# Side-chain swaps in a minibinder against a VOC domain-containing protein

The target, from a VOC domain-containing protein: MQSIFHFAFNVTDLDRARQFYGNVLGCQEGRSTDTWVDFNFVGHQISLHLGQPFVTAATGHVGDKLVPMPHFGLILALADWKAMAERLINAGTQFVLVPQVRFEGQPGEQWTMFFLDPFGNPIEIKGFRDLEAVYAT

The starting minibinder, 64 residues long: MKKYDLTDEQDKKFQRLFKKLKKEFKGLDETDPKFQKAYNKLFKKYLEGDLDEEDLKDIVKEFR

Here is the predicted structure of the unmutated complex.
């Protein structure tokens, strides 16, 4: 069975969403109506609907930091992660966790960044040298 | 030659200098605009492949 992950969430302005997900993140725009727009989110589908962003609470533990819950994101090959980090930095993105490495020198070594979209939706994007190591310990 | 294909030694140097940057801005949260500006410059130097101790000193002097 093959599948594509689908996630829908609210934004407060579709044109601002296009600027961020289309231009900043470089995602290909899909279909749209007056009230929603789809994007190819690096091979997955996100559907962005006009409405109030979902409620979050700063209850997720990442090391000694608390991050918003819930959140969503991607796991990328490390070079793609670095390219996206540069795009986000150049766009002046507000980070919750700046692009950084976790578990350095361990089998589960990962790079991560955690940021907010323009509407406050929390996104974490991870990078691995080898995607087959995502579940390594 | 790939822009984002840095060596393990470059990655380890970035991690060392990132830890030093955090010490230089002790007491600031990662979300602080001053810290993020300094961090962004450090990370971009790392992506260029030429990050060194002198870059850290210059960044600290610029944003402290």
């Amino acid at each position: 069975m093959q599948s594509i992950f689908h996630f829908a969430f609210n934004v407060t302005d579709l044109d601002r969403a296009r600027q961020f997900y289309g231009n900043v993140l470089g995602c290909q725009e899909g279909r749209s109506t007056d009230t929603w727009v789809d994007f190819n989110f690096v091979g997955h589908q996100i559907s962005l609907h006009l409405g109030q962003p979902f409620v979050t609470a700063a209850t997720g533990h990442v090391g000694d930091k608390l991050v918003p819950m819930p959140h969503f994101g991607l796991i990328l090959a490390l070079a793609d992660w670095k390219a996206m980090a540069e795009r986000l930095i150049n766009a002046g993105t507000q980070f919750v966790l700046v692009p950084q490495v976790r578990f350095e020198g361990q089998p589960g070594e990962q790079w991560t960044m955690f940021f907010l979209d323009p509407f406050g939706n929390p996104i974490e994007i991870k990078g691995f040298r080898d995607l087959e190591a995502v579940y390594a310990t | 030659m790939k822009k984002y294909d840095l060596t393990d030694e470059q990655d380890k140097k970035f991690q060392r200098l990132f830890k030093k940057l955090k010490k230089e801005f002790k007491g600031l949260d990662e979300t602080d605009p001053k810290f993020q500006k300094a961090y962004n410059k450090l990370f971009k130097k790392y992506l260029e492949g030429d990050l060194d101790e002198e870059d850290l000193k210059d960044i600290v002097k610029e944003f402290r």

The site on the target spanned a helix carrying Trp81, Lys82, Ala85, Glu86 and Ile89, a largely hydrophobic stretch from Phe95 to Val101, and Trp111 on a strand. Target Lys65, Glu104, Glu109 and Arg129 added further charges. The binder met this surface with its first two helices, the loop between them and its N-terminal loop.

All structures and outcomes here are computed predictions, untested by experiment. Each trial applied one or two swaps to the best design so far, called the reference.

## Trial 1: K57E

Bearing the K57E swap, the binder was predicted to bind about as strongly as before. Position 57, on its third helix, made no lasting target contact as lysine or glutamate, which probably explains why reversing the charge mattered little. The starting design remained the reference.

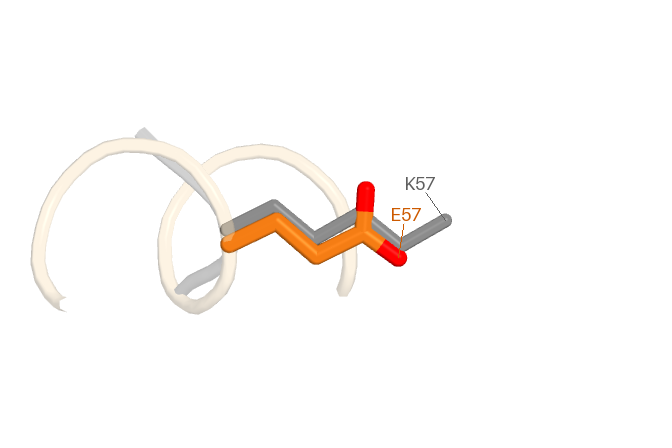
K57E, with the old side chain gray and the new one orange; target residues, blue in the close-ups, are too distant to appear here. Each close-up shows one of several predicted models, with close polar atoms joined by dashes; a bond that most other predictions lack is treated as absent in the text.

## Trial 2: L6K and F43V

L6K with F43V vs. the reference: far weaker predicted binding. On the binder's second helix, Phe43 had nestled against target Trp81, Ala85, Ile89 and Pro99, whereas the smaller valine reached only Ile89. Binder loop position 6 merely grazed the target with either residue. Lost hydrophobic packing was the likelier cause, though the pair did not isolate it. Both swaps were dropped.

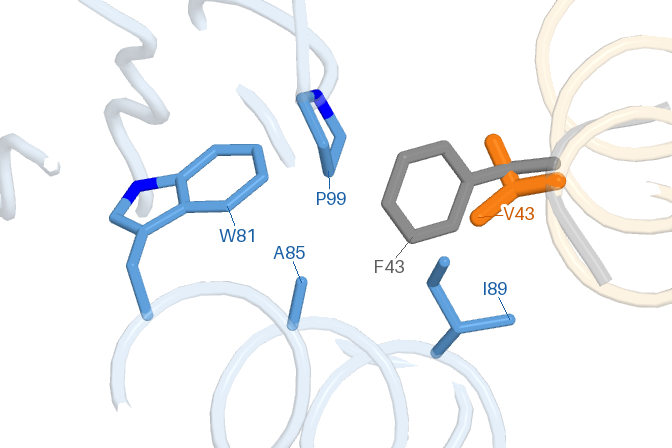
F43V with target Trp81, Ala85, Ile89 and Pro99.

## Trial 3: K3I and Q15S

K3I and Q15S made the modelled binder bind much the same, and neither was kept. Binder Ile3 gave up the lysine's salt bridge to target Glu86. On the first helix, Ser15 traded the glutamine's packing against target Val101 and Glu104 for a hydrogen bond to Glu104, while binder Leu6 settled against target Lys82. These changes may have been minor, or may have cancelled.

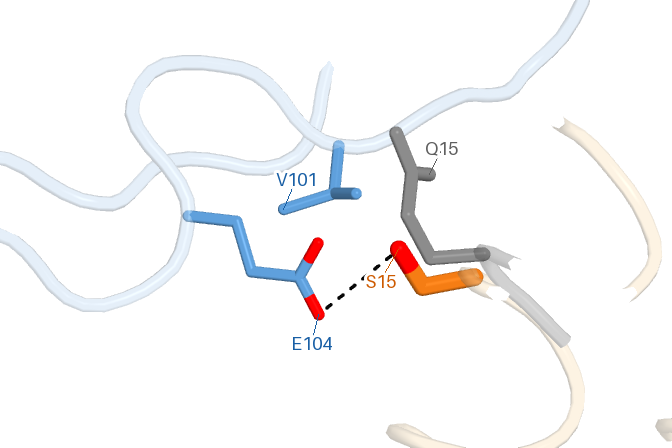
Q15S with target Val101 and Glu104.

## Trial 4: Q15K and E30D

Together, Q15K and E30D were expected to strengthen the complex. Binder Lys15 still lay against target Val101 and Glu104, and its positive charge added a salt bridge to Glu109. In the binder's loop, the shorter Asp30 lost a salt bridge to target Lys65, kept hydrogen bonds to Gln100 and the Val98 backbone, and packed against Leu97 and Val98. Either swap could have supplied the gain, and both entered the new reference.

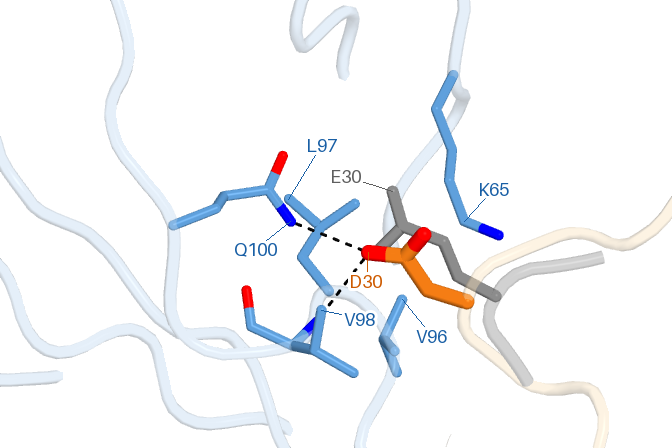
E30D with target Lys65, Leu97, Val98 and Gln100.

## Trial 5: K15H

In silico, K15H left affinity about level. Histidine preserved the packing against target Val101 and Glu104 but not the bridge to Glu109, and binder Lys19 lost its bridge to target Glu104. This suggested that neither charge pair was essential. Lys15 stayed.

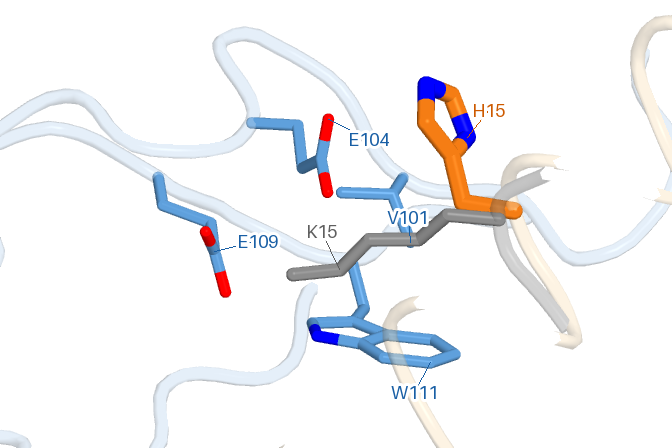
K15H with target Val101, Glu104, Glu109 and Trp111.

## Trial 6: F14M

Carrying F14M, the binder was predicted to bind less strongly. Phe14, on its first helix, had rested against target Trp111, while methionine found no stable partner. A rigid aromatic ring probably suited the tryptophan better than a flexible chain did, and Phe14 was retained.

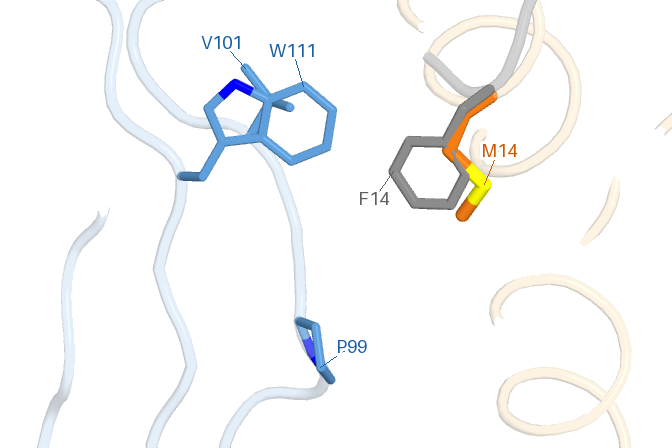
F14M with target Pro99, Val101 and Trp111.

## Trial 7: D8E

D8E vs. the reference: roughly equivalent in predicted binding. Asp8, on the binder's first helix, had formed a salt bridge with target Arg129, which the longer glutamate only brushed. That bridge apparently added little, as is common where water competes for charges. The swap was not kept.

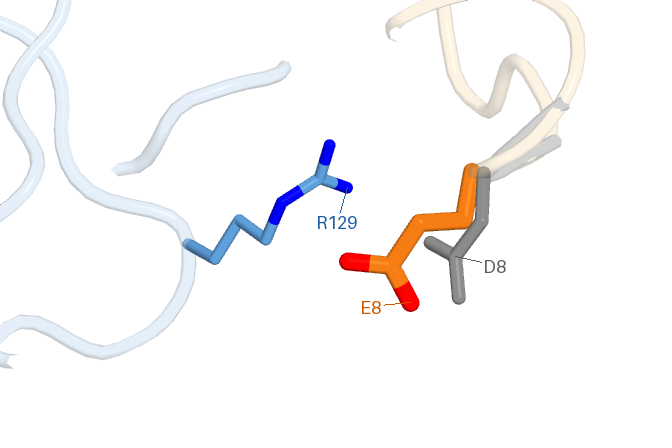
D8E with target Arg129.

## Trial 8: D30P and F43I

D30P and F43I made the binder bind far worse in the model, and both were discarded. Binder Pro30 lost the aspartate's hydrogen bonds to target Val98 and Gln100 and only skimmed the surface. Binder Ile43, like valine earlier, held on to target Ile89 alone. With two regions disturbed at once, the loss could not be apportioned.

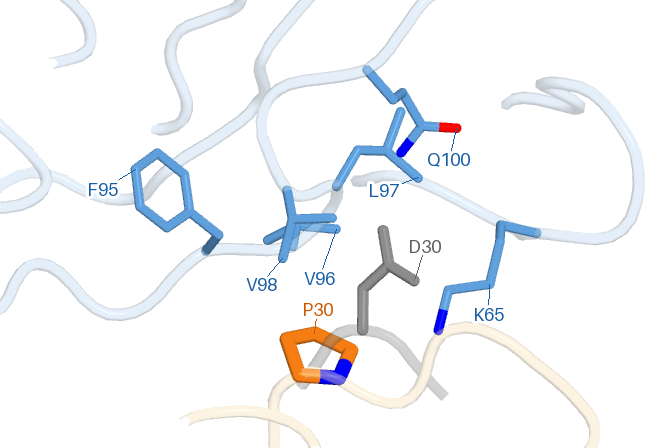
D30P with target Lys65, Phe95, Val96, Leu97, Val98 and Gln100.

## Trial 9: D30E and L42F

D30E with L42F was expected to leave the complex about as stable, and the reference stood. Binder Glu30 kept the hydrogen bonds but not the packing against target Leu97 and Val98. Position 42, on the second helix, engaged the target with neither residue. Restoring glutamate at no evident cost hinted that Lys15 had mattered more in trial 4, though L42F clouded the comparison.

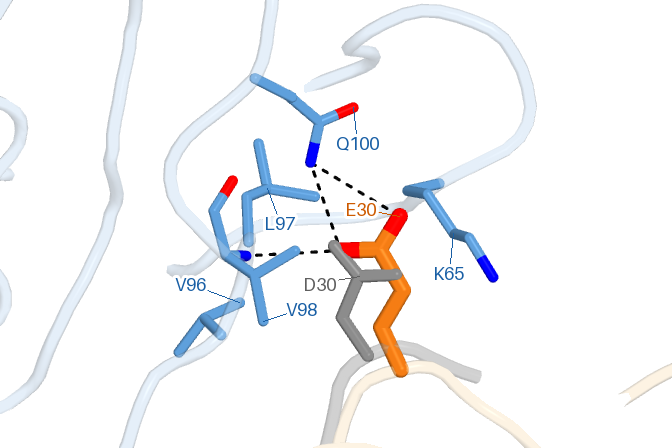
D30E with target Lys65, Leu97, Val98 and Gln100.

## Trial 10: F35R

In silico, F35R raised affinity, and this design became the reference. Phe35, on the binder's second helix, had touched target Val98, yet arginine made no persistent contact, so its own interactions did not explain the gain.

Elsewhere, binder Gln36 gained packing against target Val98, binder Asn40 reached target Phe95, and binder Tyr4 formed a backbone hydrogen bond with target Lys82. Binder Asp30 left target Leu97 and Val98 and now paired with Lys65. Removing the ring may have let the binder settle differently.

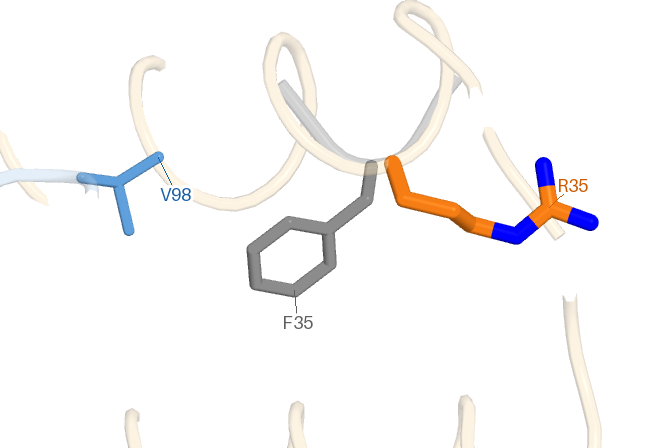
F35R with target Val98.

## Trial 11: K3Y and D30W

With K3Y and D30W, the binder was predicted to hold the target less strongly. Both swaps replaced a salt bridge with aromatic packing: binder Tyr3 lay against target Ala83 and hydrogen-bonded to Glu86, while binder Trp30 exchanged target Lys65 for Val98. Binder Tyr4 also lost its hydrogen bonds, and binder Glu48 approached the like-charged target Glu86. Any of these could have contributed, and neither swap was kept.

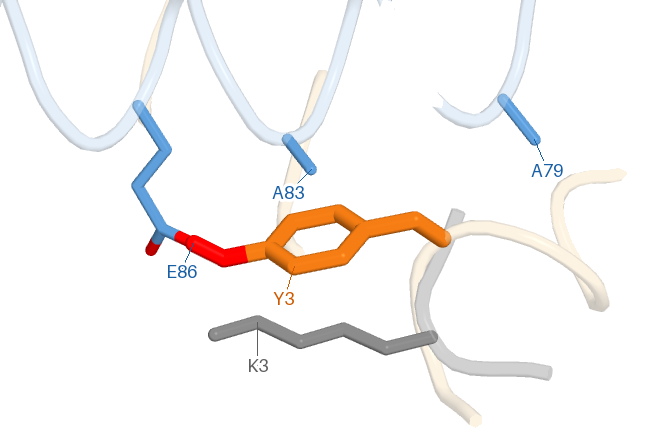
K3Y with target Ala79, Ala83 and Glu86.

## Trial 12: D5E and K19R

D5E with K19R vs. the reference: about equal in computed affinity. Both swaps conserved charge. Binder loop position 5 remained off the interface, and Arg19 on the first helix reproduced the lysine's salt bridge to target Glu104. The reference was unchanged.

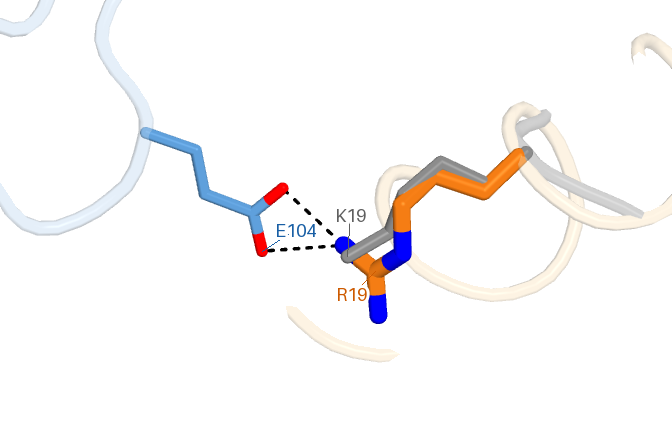
K19R with target Glu104.

## Trial 13: L6T

L6T made no appreciable difference to predicted binding and was not adopted. Binder Thr6 hydrogen-bonded to target Lys82, where leucine had packed. The new bond may have offset losses elsewhere, including binder Tyr4's backbone bond to the same lysine.

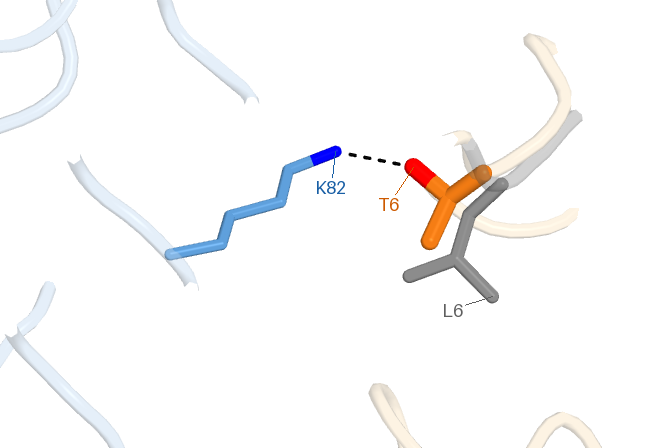
L6T with target Lys82.

## Trial 14: K26S and R35W

K26S with R35W was expected to weaken the complex. Binder loop position 26 had no stable contact either way. Binder Trp35 put a ring back on target Val98, and the Tyr4 and Asn40 contacts that the binder had gained in trial 10 disappeared. This fitted the idea that an aromatic residue at 35 seats the binder less favorably, although K26S could not be excluded. Both were dropped.

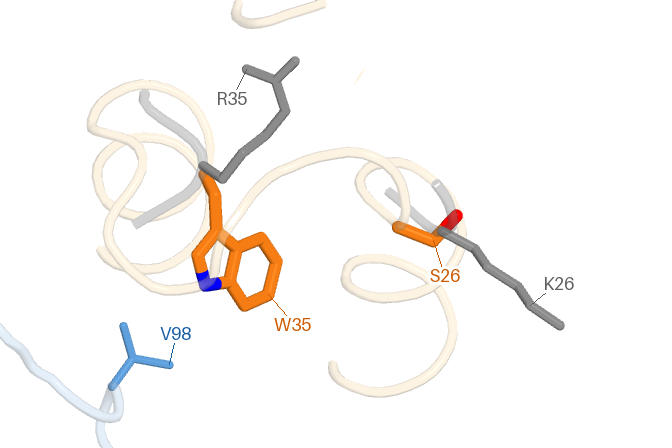
R35W and K26S, shown with target Val98.

## Trial 15: K15W and D30L

In silico, K15W with D30L lowered affinity sharply. Binder Trp15 still covered target Val101 and Glu104 but could not bridge to Glu109, and binder Leu30 traded the bridge to target Lys65 for packing against Val98. Binder Leu6, Asp11 and Phe18 lost packing, while Glu48 again neared target Glu86. Since His15 had shed the Glu109 bridge harmlessly, this wider disturbance seemed a likelier cause than that bridge alone. The reference stood.

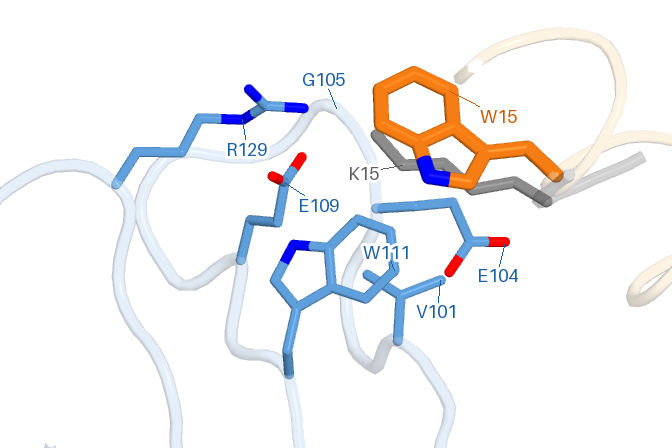
K15W with target Val101, Glu104, Glu109, Trp111 and Arg129.

## Trial 16: K15G and K44Y

Bearing K15G and K44Y, the binder was predicted to bind less tightly, and neither was retained. Binder Gly15 surrendered the bridge to target Glu109 and nearly all contact with Val101 and Glu104. On the second helix, Tyr44 preserved the contacts with target Ile89 and Asn90 and added Glu86. Glycine, which also tends to destabilize helices, was the more plausible cause, but it was not tried alone.

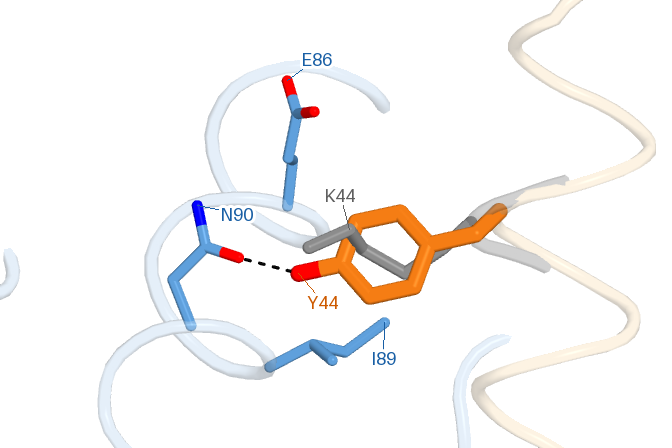
K44Y with target Glu86, Ile89 and Asn90.

## Trial 17: D30A and Q36N

D30A with Q36N vs. the reference: much the same predicted strength. Binder Ala30 lost the bridge to target Lys65. On the second helix, the shorter Asn36 kept its packing and backbone hydrogen bond with target Phe95 but no longer reached Val98. Both lost contacts therefore looked dispensable, though the swaps were not carried forward.

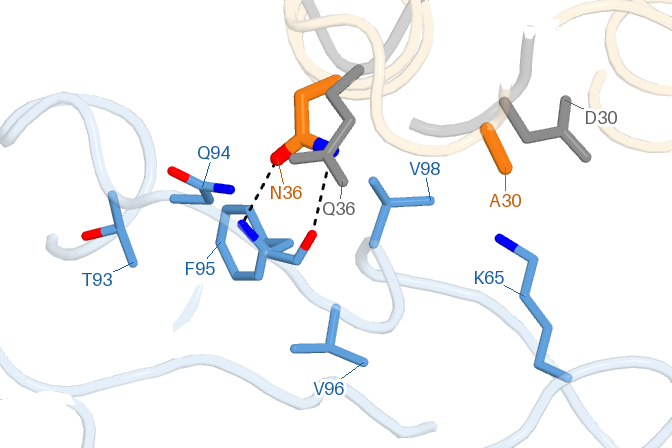
Q36N and D30A with target Lys65, Phe95, Val96 and Val98.

## Trial 18: K22R

K22R left the modelled binder binding essentially no differently. Lys22, on its first helix, had no regular partner, and arginine only grazed target Gln100, apparently too lightly to matter. Lys22 stayed.

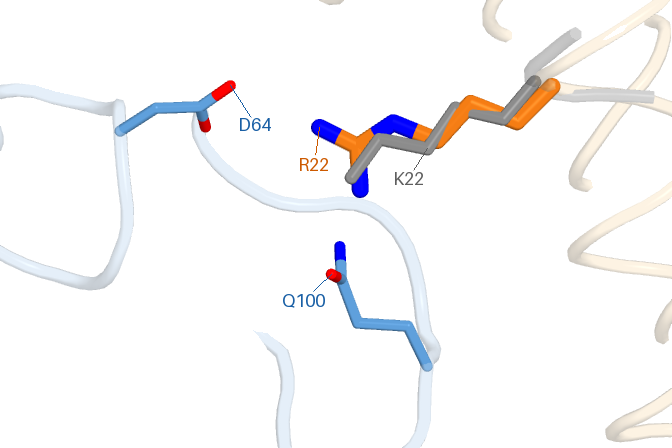
K22R with target Asp64 and Gln100.

## Trial 19: F43I

F43I was expected to weaken the complex greatly and was rejected. In this reference, binder Phe43 contacted target Trp81, Ala85, Ile89, Pro99 and Trp111. Isoleucine touched Ile89, Val98 and Pro99 but missed Ala85 and the tryptophans, and binder Glu48 drew near target Glu86. Made alone, this swap indicated that hydrophobicity was not enough: the ring's reach and flat shape probably mattered.

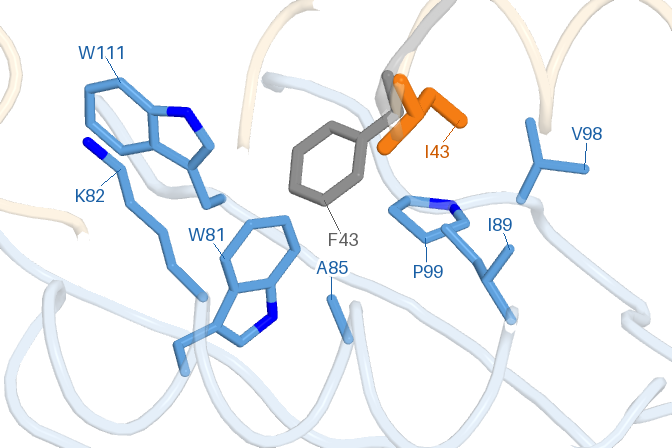
F43I with target Trp81, Ala85, Ile89, Val98, Pro99 and Trp111.

## The final design

The best design carried Q15K, E30D and F35R. It was predicted to be far better than the start, with a confidently modelled interface.

Its sequence: MKKYDLTDEQDKKFKRLFKKLKKEFKGLDDTDPKRQKAYNKLFKKYLEGDLDEEDLKDIVKEFR

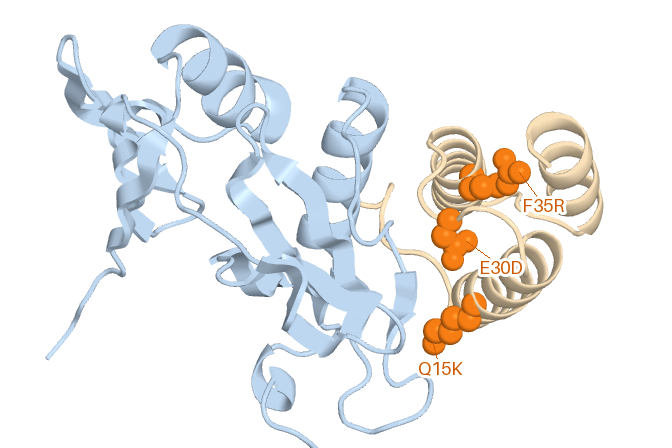
The final complex, with the target pale blue, the binder pale orange and the side chains that differ from the start as orange spheres.

## What this target wants from a binder

Above all, the predictions favor phenylalanine at binder position 43, against target Trp81, Ala85, Ile89, Pro99 and Trp111. Every design with valine or isoleucine there fared far worse. They also favor phenylalanine over methionine at binder position 14, beside target Trp111.

Aromatic rings were not preferred everywhere. At binder position 35, the predictions favor arginine over a ring resting on target Val98. At 15, they favor lysine or histidine lying along target Val101 and Glu104, while at 30 they accept aspartate, glutamate or alanine. Tryptophan or glycine at 15, and proline, leucine or tryptophan at 30, look best avoided, although each appeared only alongside another swap.

Individual salt bridges from binder positions 3, 8, 15, 19 and 30 could be lost with little predicted cost, whereas several weaker designs brought binder Glu48 close to target Glu86. Overall, the predictions favor a binder that keeps Phe14 and Phe43 seated, carries arginine at 35 and holds like charges apart.